Designing a nanobody against an Actinomadura cyclic nucleotide-binding domain-containing protein

Target sequence: MAEPHRAALAATADAVAAPAGHRFFEEGDPAQRFWLLRSGKVALDLQVPGRGAVVVETLPASSMLGWSWLFPPHRWRFGAVAAAPVTAFRFDGRRVRELCAADLRLGYDLLLRFGAVMLDRLMATRVRMLDLYAHPEELR

Starting nanobody: EVQLQASGGGLVQAGGSLRLSCAASRSILAFGEFGWYRQAPGKQRELVASIFFIIKFEYPDSVKGRFAISRDNAENTVYLQMNSLKPEDTAVYYCNTKGSGGRDFWGQGTQVTVSS

Predicted starting complex, target first:
């Protein structure tokens, strides 16, 4: 990625910190930001009728928190809460989308980087699901 | 677990340039943090360059403007370009990355020697 592109992307981001228990967003909220986690962990949750908030995944350092900002309708499909003290870079997702639209080479490079991460996480989830079905007695 | 292999050290005259490489044993984390450190005899290991993702770079004043860290995800490799080398840059150079939960993973060092 060329230096002007890196500088433009960096200008959309701020360093932030959050204590344990801080809620980054609620399910259904407008998705206008995302975070690249440096330290700590973030729990993703869903409201389940009769059960309240149920944690579905925990994101460690070096994870991207928030994907729904990129795709219409730009609304969060999960809630997100700090499960430990967190440091991260917070990005203005609207500005990042605008940069990608204005410079398709930047947009292409960035989407390839994001897509590779999504593919790796999808494949890891599928392998885990296959292992669970192979050993159903472990679910009891 | 990632394994790191640093290479590219050697003997170079003052004012010269050298490029160090740090090869990762597996696909490097897209949003990972990588660093180059050095340790001269009798001194503590010190940060020389770091990169977070592709947007944040850090250099101590002693090397700022002379050294540049970069990464190549296609080659699973992180580089340190060292220009305008000085005898005080003589040290063993190490690369590292932070894994999940903040634990450091270190490569083996490569010796850089700068003669006057």
């Amino acid at each position: 990625m060329a230096e002007p592109h890196r500088a433009a992307l960096a200008a959309t981001a701020d360093a932030v910190a959050a204590p344990a228990g801080h809620r980054f967003f609620e399910e259904g909220d407008p998705a206008q930001r995302f975070w690249l986690l440096r330290s700590g962990k973030v729990a993703l949750d869903l409201q389940v009728p009769g059960r309240g908030a149920v944690v579905v995944e925990t994101l460690p350092a070096s994870s991207m928190l928030g994907w729904s900002w990129l795709f219409p309708p730009h609304r969060w499909r999960f809630g997100a809460v700090a499960a430990a003290p967190v440091t991260a870079f917070r990005f203005d997702g609207r500005r990042v989308r605008e940069l990608c639209a204005a410079d398709l080479r930047l947009g292409y490079d960035l989407l390839l980087r994001f897509g590779a991460v999504m593919l790796d996480r999808l494949m890891a989830t599928r392998v885990r699901m296959l292992d669970l079905y192979a050993h159903p007695e472990e679910l009891r | 677990e990632v394994q790191l292999q640093a290479s590219g050290g050697g003997l170079v005259q003052a004012g010269g340039s050298l490029r160090l490489s740090c090869a990762a044993s597996r696909s490097i984390l897209a949003f990972g943090e990588f660093g180059w450190y050095r340790q001269a005899p009798g001194k503590q290991r010190e940060l020389v360059a770091s990169i977070f993702f592709i947007i944040k770079f850090e250099y101590p004043d002693s090397v700022k403007g002379r050294f540049a860290i970069s990464r190549d995800n296609a080659e699973n490799t992180v580089y340190l370009q060292m220009n305008s080398l000085k005898p005080e840059d003589t040290a063993v150079y190490y690369c590292n990355t932070k894994g999940s939960g903040g634990r450091d993973f270190w490569g083996q060092g490569t010796q850089v020697t700068v003669s006057s």

The site on the target combines strand residues Leu36, Met64, Phe89 and Phe91 with helix residues Leu9, Ala10, Phe114 and Val117. Alongside these nonpolar side chains, the target offers Arg6, Arg38, Ser62 and Arg113 as polar partners. The starting nanobody meets this surface with Phe31 and Glu33 in its CDR1 loop and residues 52 to 57 in CDR2. Numbering is sequential along each chain and follows no antibody scheme.

All structures and binding outcomes here are computed from a model's assessment of the interface, and none is measured. Each step makes changes to the best nanobody so far, called the parent sequence, and is judged against it.

1. Gly32Pro in CDR1 comes with Phe53His and Ile54Val in CDR2. On the target, Gly32 grazes Ser62, Phe53 rests on Leu36, and Ile54 meets Met1, Leu9 and Arg113. Predicted binding is weaker, and the parent sequence stays. The variant has no reliable pose, so reduced nonpolar contact and a stiffened CDR1 are only possible explanations.

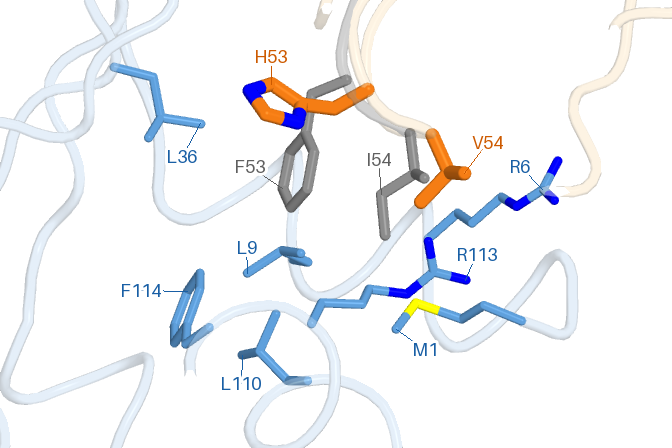
Phe53His and Ile54Val are laid onto the earlier pose near target Leu9, Leu36 and Arg113, with old side chains gray, new ones orange and target residues blue. Only one of the repeated predictions is pictured each time, with dashes for its possible hydrogen bonds; some don't hold up in repeat predictions, and the text doesn't count them.

2. Phe52Leu, Ile54Thr and Lys56Asp all fall in CDR2. Phe52 covers target Leu36, Arg38 and Phe89, Ile54 touches target Met1, Leu9 and Arg113, and Lys56 leans on target Phe89. The variant ranks lower and is dropped. It cannot be placed confidently, perhaps because smaller or more polar side chains cover the site poorly.

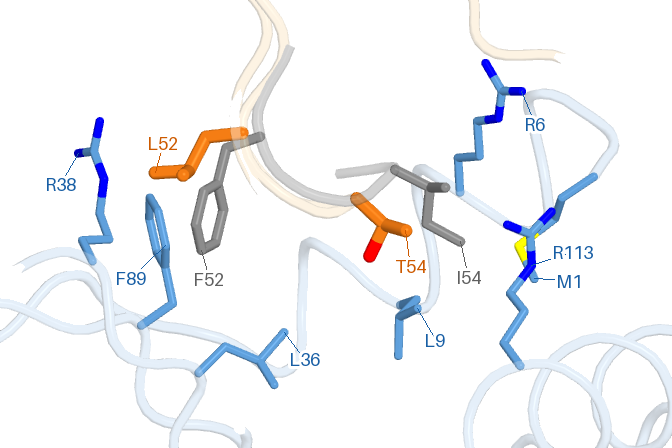
Phe52Leu and Ile54Thr are overlaid on the earlier pose beside target Leu9, Leu36, Arg38 and Phe89.

3. Phe31Val removes a CDR1 ring that contacts target Leu36, Ser62, Met64, Phe114 and Val117. The modelled interaction gets stronger, and Val31 enters the parent sequence. The valine sits against target Leu36, Ser62 and Ser63, while binder Ala30 gains contact with target Ala116 and Val117. A smaller side chain may let the loop settle more comfortably.

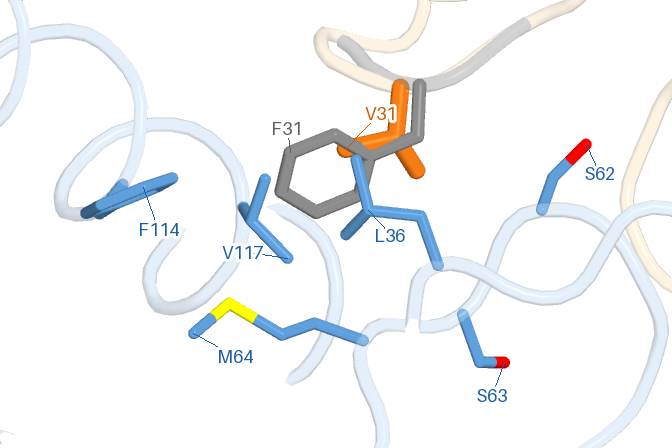
Phe31Val is shown with target Leu36, Ser62, Ser63, Met64, Phe114 and Val117.

4. This step combines Gly32Leu, Phe53Leu and, in CDR3, Ser100Gly. Phe53 now lies against target Leu36, Arg113 and Phe114, whereas Gly32 only brushes target Ser62, and Ser100 target Pro60 and Ala61. Predicted affinity is far lower, and the changes are discarded. No dependable pose emerges. Losing the ring at 53 or crowding position 32 could be responsible.

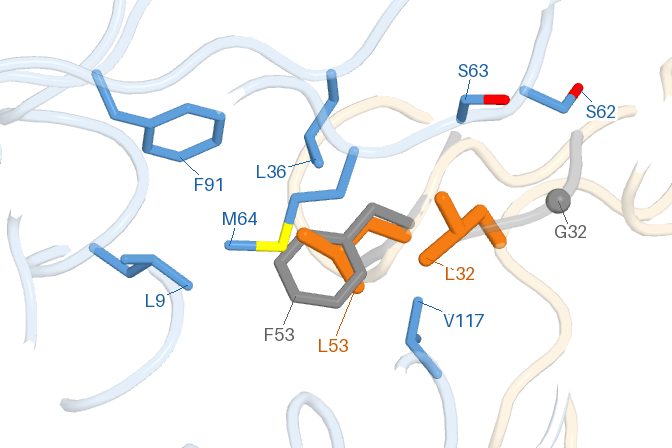
Phe53Leu and Gly32Leu appear near target Leu36, Ser62 and Met64.

5. Phe53Trp and Ile54Phe enlarge neighboring CDR2 residues. The first touches target Leu36, Arg113 and Phe114, and the second target Met1, Leu9 and Arg113. The pair outperforms the parent sequence in silico and is kept. In a shifted pose, Trp53 spans target Leu36, Ser62, Met64, Arg113 and Val117 and hydrogen-bonds to the Ser62 backbone. Phe54 reaches target Met1, Arg6, Leu9, Leu36, Phe91 and Leu110. The backbone of binder Leu29 bonds to target Arg113, and binder Glu33 trades its salt bridge with target Arg38 for a hydrogen bond to Ser62. Broader aromatic coverage probably helps, though neither change can take the credit alone.

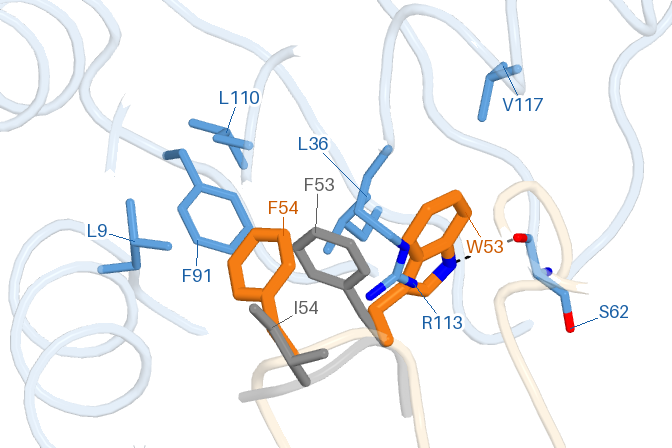
Ile54Phe and Phe53Trp are drawn among target Leu9, Leu36, Ser62, Phe91 and Val117.

6. Ala30Leu alters a CDR1 residue lying against target Ala116, Val117 and Asp120, and Lys56Ile removes a positive charge near target Arg38. The variant ranks far lower and is set aside. Ile56 touches target Arg6, but Leu30 finds no lasting contact, and binder Leu29 loses its bond to target Arg113. Leucine may be too bulky for the space alanine occupies.

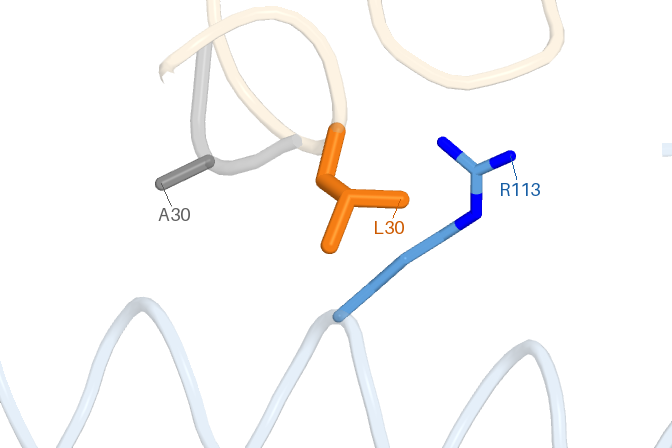
Ala30Leu is shown with target Arg113, the old binder laid onto the new pose.

7. Trp53Asn replaces the residue that bonds to the target's Ser62 backbone and contacts its Leu36, Met64, Arg113 and Val117. Predicted binding is much weaker, so tryptophan stays. Although the variant has no trustworthy pose, this single change suggests that a small polar group cannot substitute for the broad indole ring.

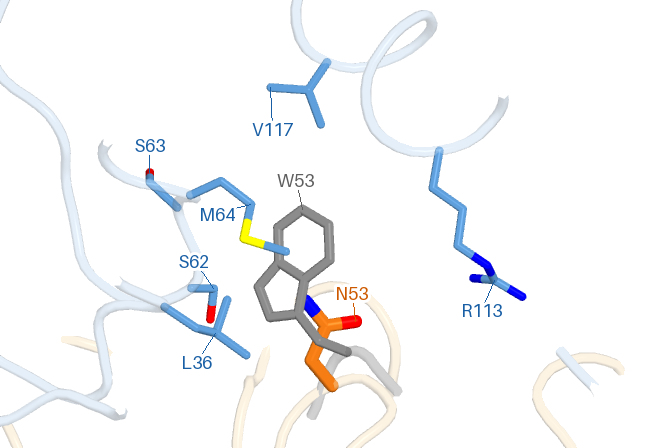
Trp53Asn is seen beside target Leu36, Ser62, Met64, Arg113 and Val117.

8. Ile55Phe in CDR2 accompanies Lys98Tyr in CDR3. Ile55 meets target Ala10, Phe89 and Phe91, while Lys98 skims target Ser62. The pair underperforms in silico and is not kept. Phe55 retains those partners and adds target Leu36, and Tyr98 remains marginal, so the contacts do not explain the result.

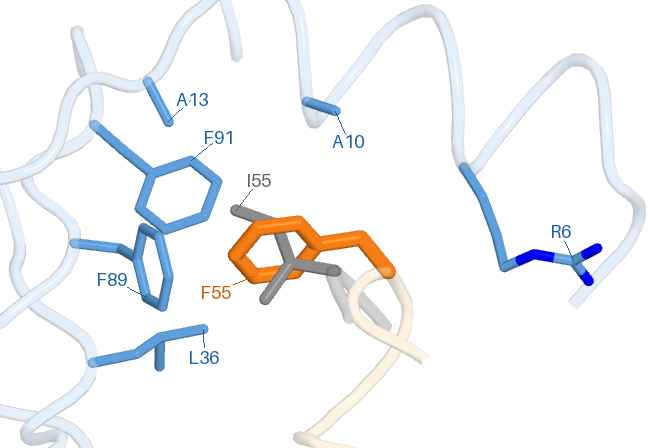
Ile55Phe appears with target Ala10, Leu36, Phe89 and Phe91.

9. CDR1 receives Ala30Leu, Val31Asn and Glu33Asp. Ala30 rests on target Ala116, Val117 and Asp120, Val31 just reaches target Arg113, and Glu33 hydrogen-bonds to target Ser62. The modelled interaction gets much weaker, leaving the parent sequence in place. Leu30 and Asp33 keep the old partners, Asn31 has no stable contact, and the bond from binder Leu29 to target Arg113 disappears. That loss echoes step 6 and casts suspicion on Leu30 without isolating it.

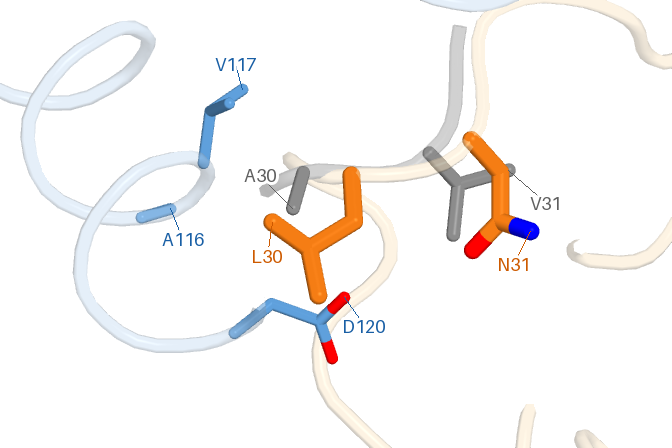
Ala30Leu and Val31Asn are drawn with target Ala116, Val117 and Asp120.

10. Phe52His exchanges the ring that covers target Leu36, Leu37, Arg38 and Phe89. Predicted affinity is much lower, and phenylalanine is retained. His52 touches target Leu36 and Ser62 and hydrogen-bonds to the Leu37 backbone, but leaves Arg38 and Phe89. Binder Glu58 also loses a salt bridge with target Arg38. The new bond apparently cannot repay what is lost with the nonpolar ring.

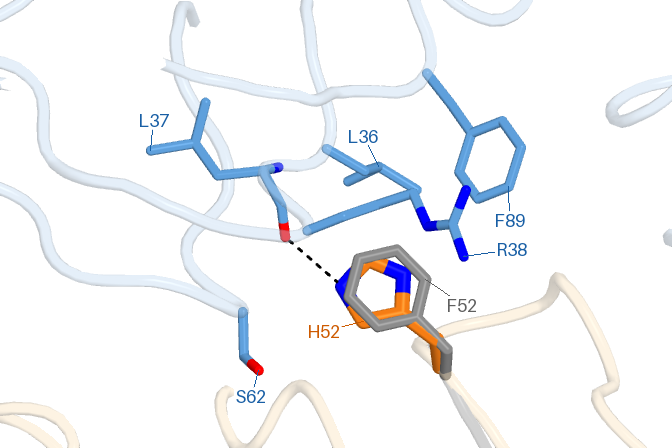
Phe52His is shown against target Leu36, Leu37, Arg38, Ser62 and Phe89.

11. Leu29Asp and Ala30His in CDR1 are joined by Lys98Thr. Leu29 contacts target Leu112 and Ala116 and bonds through its backbone to Arg113. Ala30 meets target Ala116, Val117 and Asp120, and Lys98 grazes target Ser62. The variant ranks far lower and is dropped. Asp29 keeps only target Ala116, His30 only target Asp120, and Thr98 has no steady partner. Added charge and bulk plausibly spoil the fit against this helix.

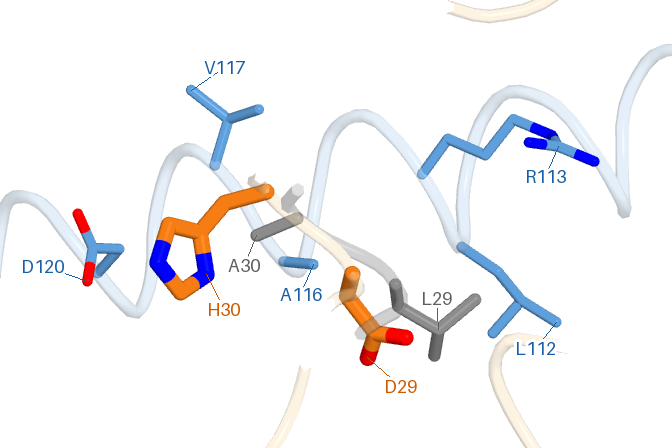
Ala30His and Leu29Asp appear beside target Leu112, Arg113, Ala116, Val117 and Asp120.

12. Lys56Ile and Phe57Thr in CDR2 come with Gly99Asp in CDR3. Lys56 sits near the like charge of target Arg38, Phe57 rests on target Arg6, and Gly99 has no regular contact. Predicted binding is stronger, and all three changes carry forward. The pose shifts, placing Ile56 on target Ala10 and Phe89, while Thr57 hydrogen-bonds to target Arg6 and Asp99 stays unengaged. Binder Glu33 regains its salt bridge with target Arg38, and the backbone of binder Gly32 bonds to target Ser62, although CDR1 gives up some helix contacts. Relief of charge repulsion may contribute, but step 6 shows that Ile56 does not guarantee a gain.

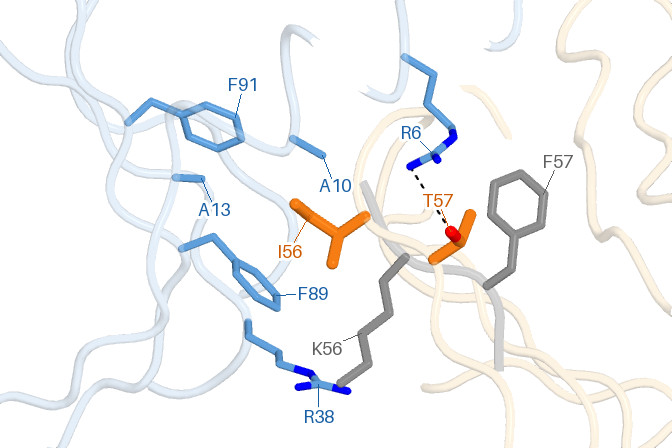
Lys56Ile and Phe57Thr are drawn with target Arg6, Ala10, Arg38 and Phe89.

13. Gly32Ser, Phe52His and Trp53Tyr are made together. Gly32 and Trp53 both hydrogen-bond to target Ser62. Trp53 also covers target Leu36, Met64, Phe114 and Val117, and Phe52 target Leu36, Leu37, Arg38 and Phe89. This combination heavily underperforms in silico and is discarded. In a shifted pose, Ser32 and Tyr53 bond to the target backbone, but His52 touches only target Phe89, and the salt bridge from binder Glu33 is lost. Given step 10, histidine is a likely contributor.

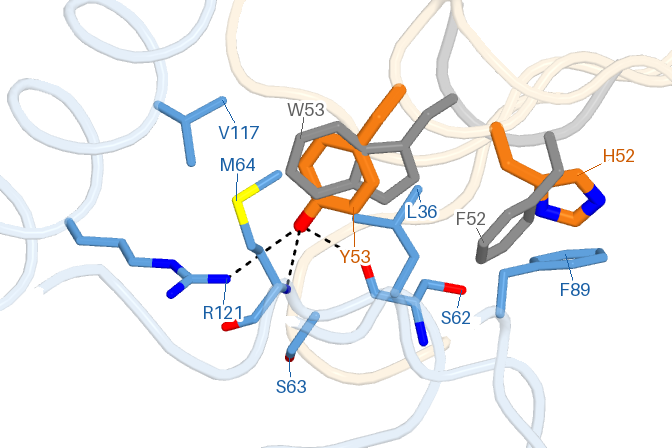
Trp53Tyr and Phe52His are seen among target Leu36, Ser62, Met64, Phe89 and Val117.

14. Phe34Met changes a CDR1 residue with no persistent target contact. Predicted affinity is about the same, and the parent sequence keeps Phe34. Methionine does not engage the target either, which probably explains the indifference.

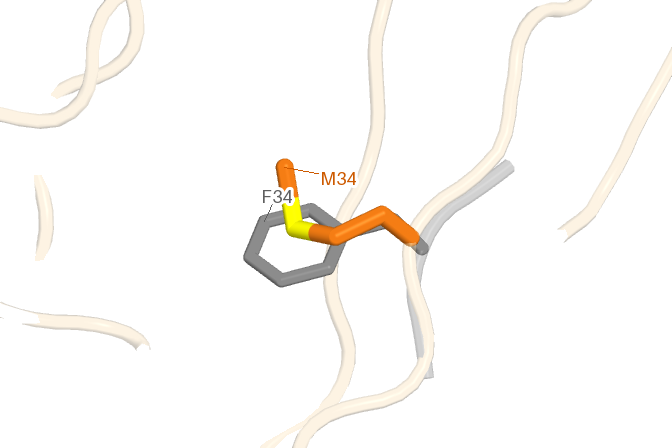
Phe34Met is shown with no target residue close enough to draw.

15. Phe52Tyr, Phe54Gln and Ile55Gln add polar groups to CDR2. Phe52 lies on target Leu36, Leu37, Arg38 and Phe89, and Phe54 on target Met1, Leu110, Arg113 and Phe114. Ile55 contacts target Leu9, Ala10 and Phe91, with its backbone bonded to Arg6. The modelled interaction gets far weaker, so none is kept. There is no convincing pose to inspect, but burying polar groups against this largely oily surface is likely to be costly.

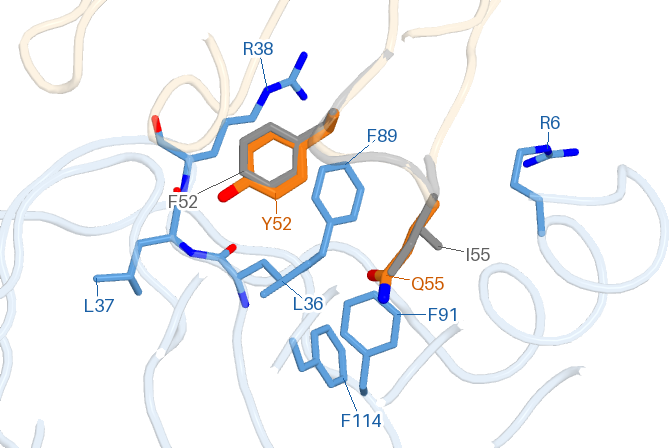
Phe52Tyr and Ile55Gln are laid onto the earlier pose near target Arg6, Leu36, Arg38, Phe89 and Phe91.

16. Leu29Pro, Val31Asn and Glu33Asp alter CDR1. Leu29 touches target Ala116 and Asp120, Val31 brushes target Ser62, and Glu33 forms a salt bridge with target Arg38. The variant ranks higher and becomes the parent sequence. Pro29 has no lasting contact, while Asn31 hydrogen-bonds to the target's Ser62 backbone and rests on its Val117. Binder Gly32 loses its own bond to that serine. Asp33 scarcely reaches target Arg38, and binder Glu58 takes over the salt bridge. Asn31 and Asp33 also appear in step 9, so their value seems to depend on their neighbors and the pose.

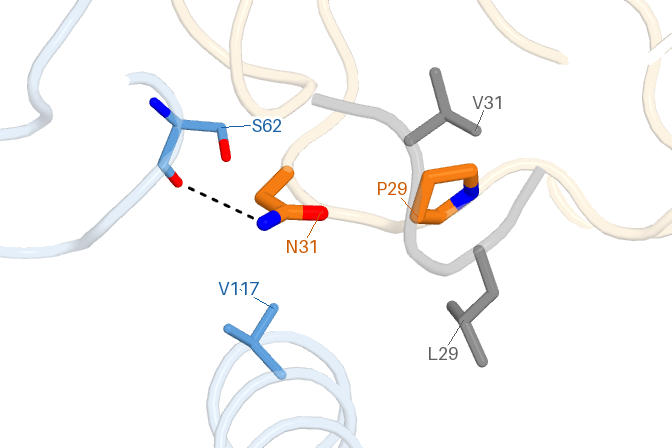
Val31Asn and Leu29Pro appear with target Ser62 and Val117, the old binder laid onto the new pose.

The best design comes from step 16 and builds on steps 3, 5 and 12. Its predicted binding is far stronger than that of the starting nanobody, and its interface is modelled with confidence.

Final nanobody: EVQLQASGGGLVQAGGSLRLSCAASRSIPANGDFGWYRQAPGKQRELVASIFWFIITEYPDSVKGRFAISRDNAENTVYLQMNSLKPEDTAVYYCNTKDSGGRDFWGQGTQVTVSS

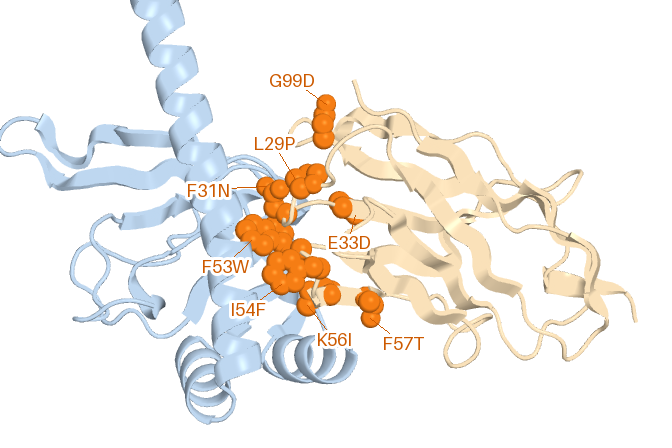
The whole final complex is shown with the target pale blue, the binder pale orange and side chains that differ from the start as orange spheres.

Against this target, the predictions favor an interface carried by a nonpolar CDR2. They prefer phenylalanine at 52, over target Leu36 and Phe89, and tryptophan at 53, reaching target Met64, Phe114 and Val117 while bonding to the Ser62 backbone. Single changes support both choices. Evidence from combined changes favors phenylalanine at 54, against target Leu110 and Phe114, and isoleucines at 55 and 56, around target Ala10 and Phe91.

Around that core, the favored design uses polar side chains: asparagine at 31 for the target's Ser62 backbone, threonine at 57 beside its Arg6, and glutamate at 58 paired with its Arg38. The predictions disfavor histidine at 52, a small polar residue at 53 and the original bulky ring at 31. Less certainly, they argue against bulk at 30, polar side chains at 54 and 55, and a positive charge near target Arg38. A new hydrogen bond appears worthwhile only when the nonpolar core stays in place.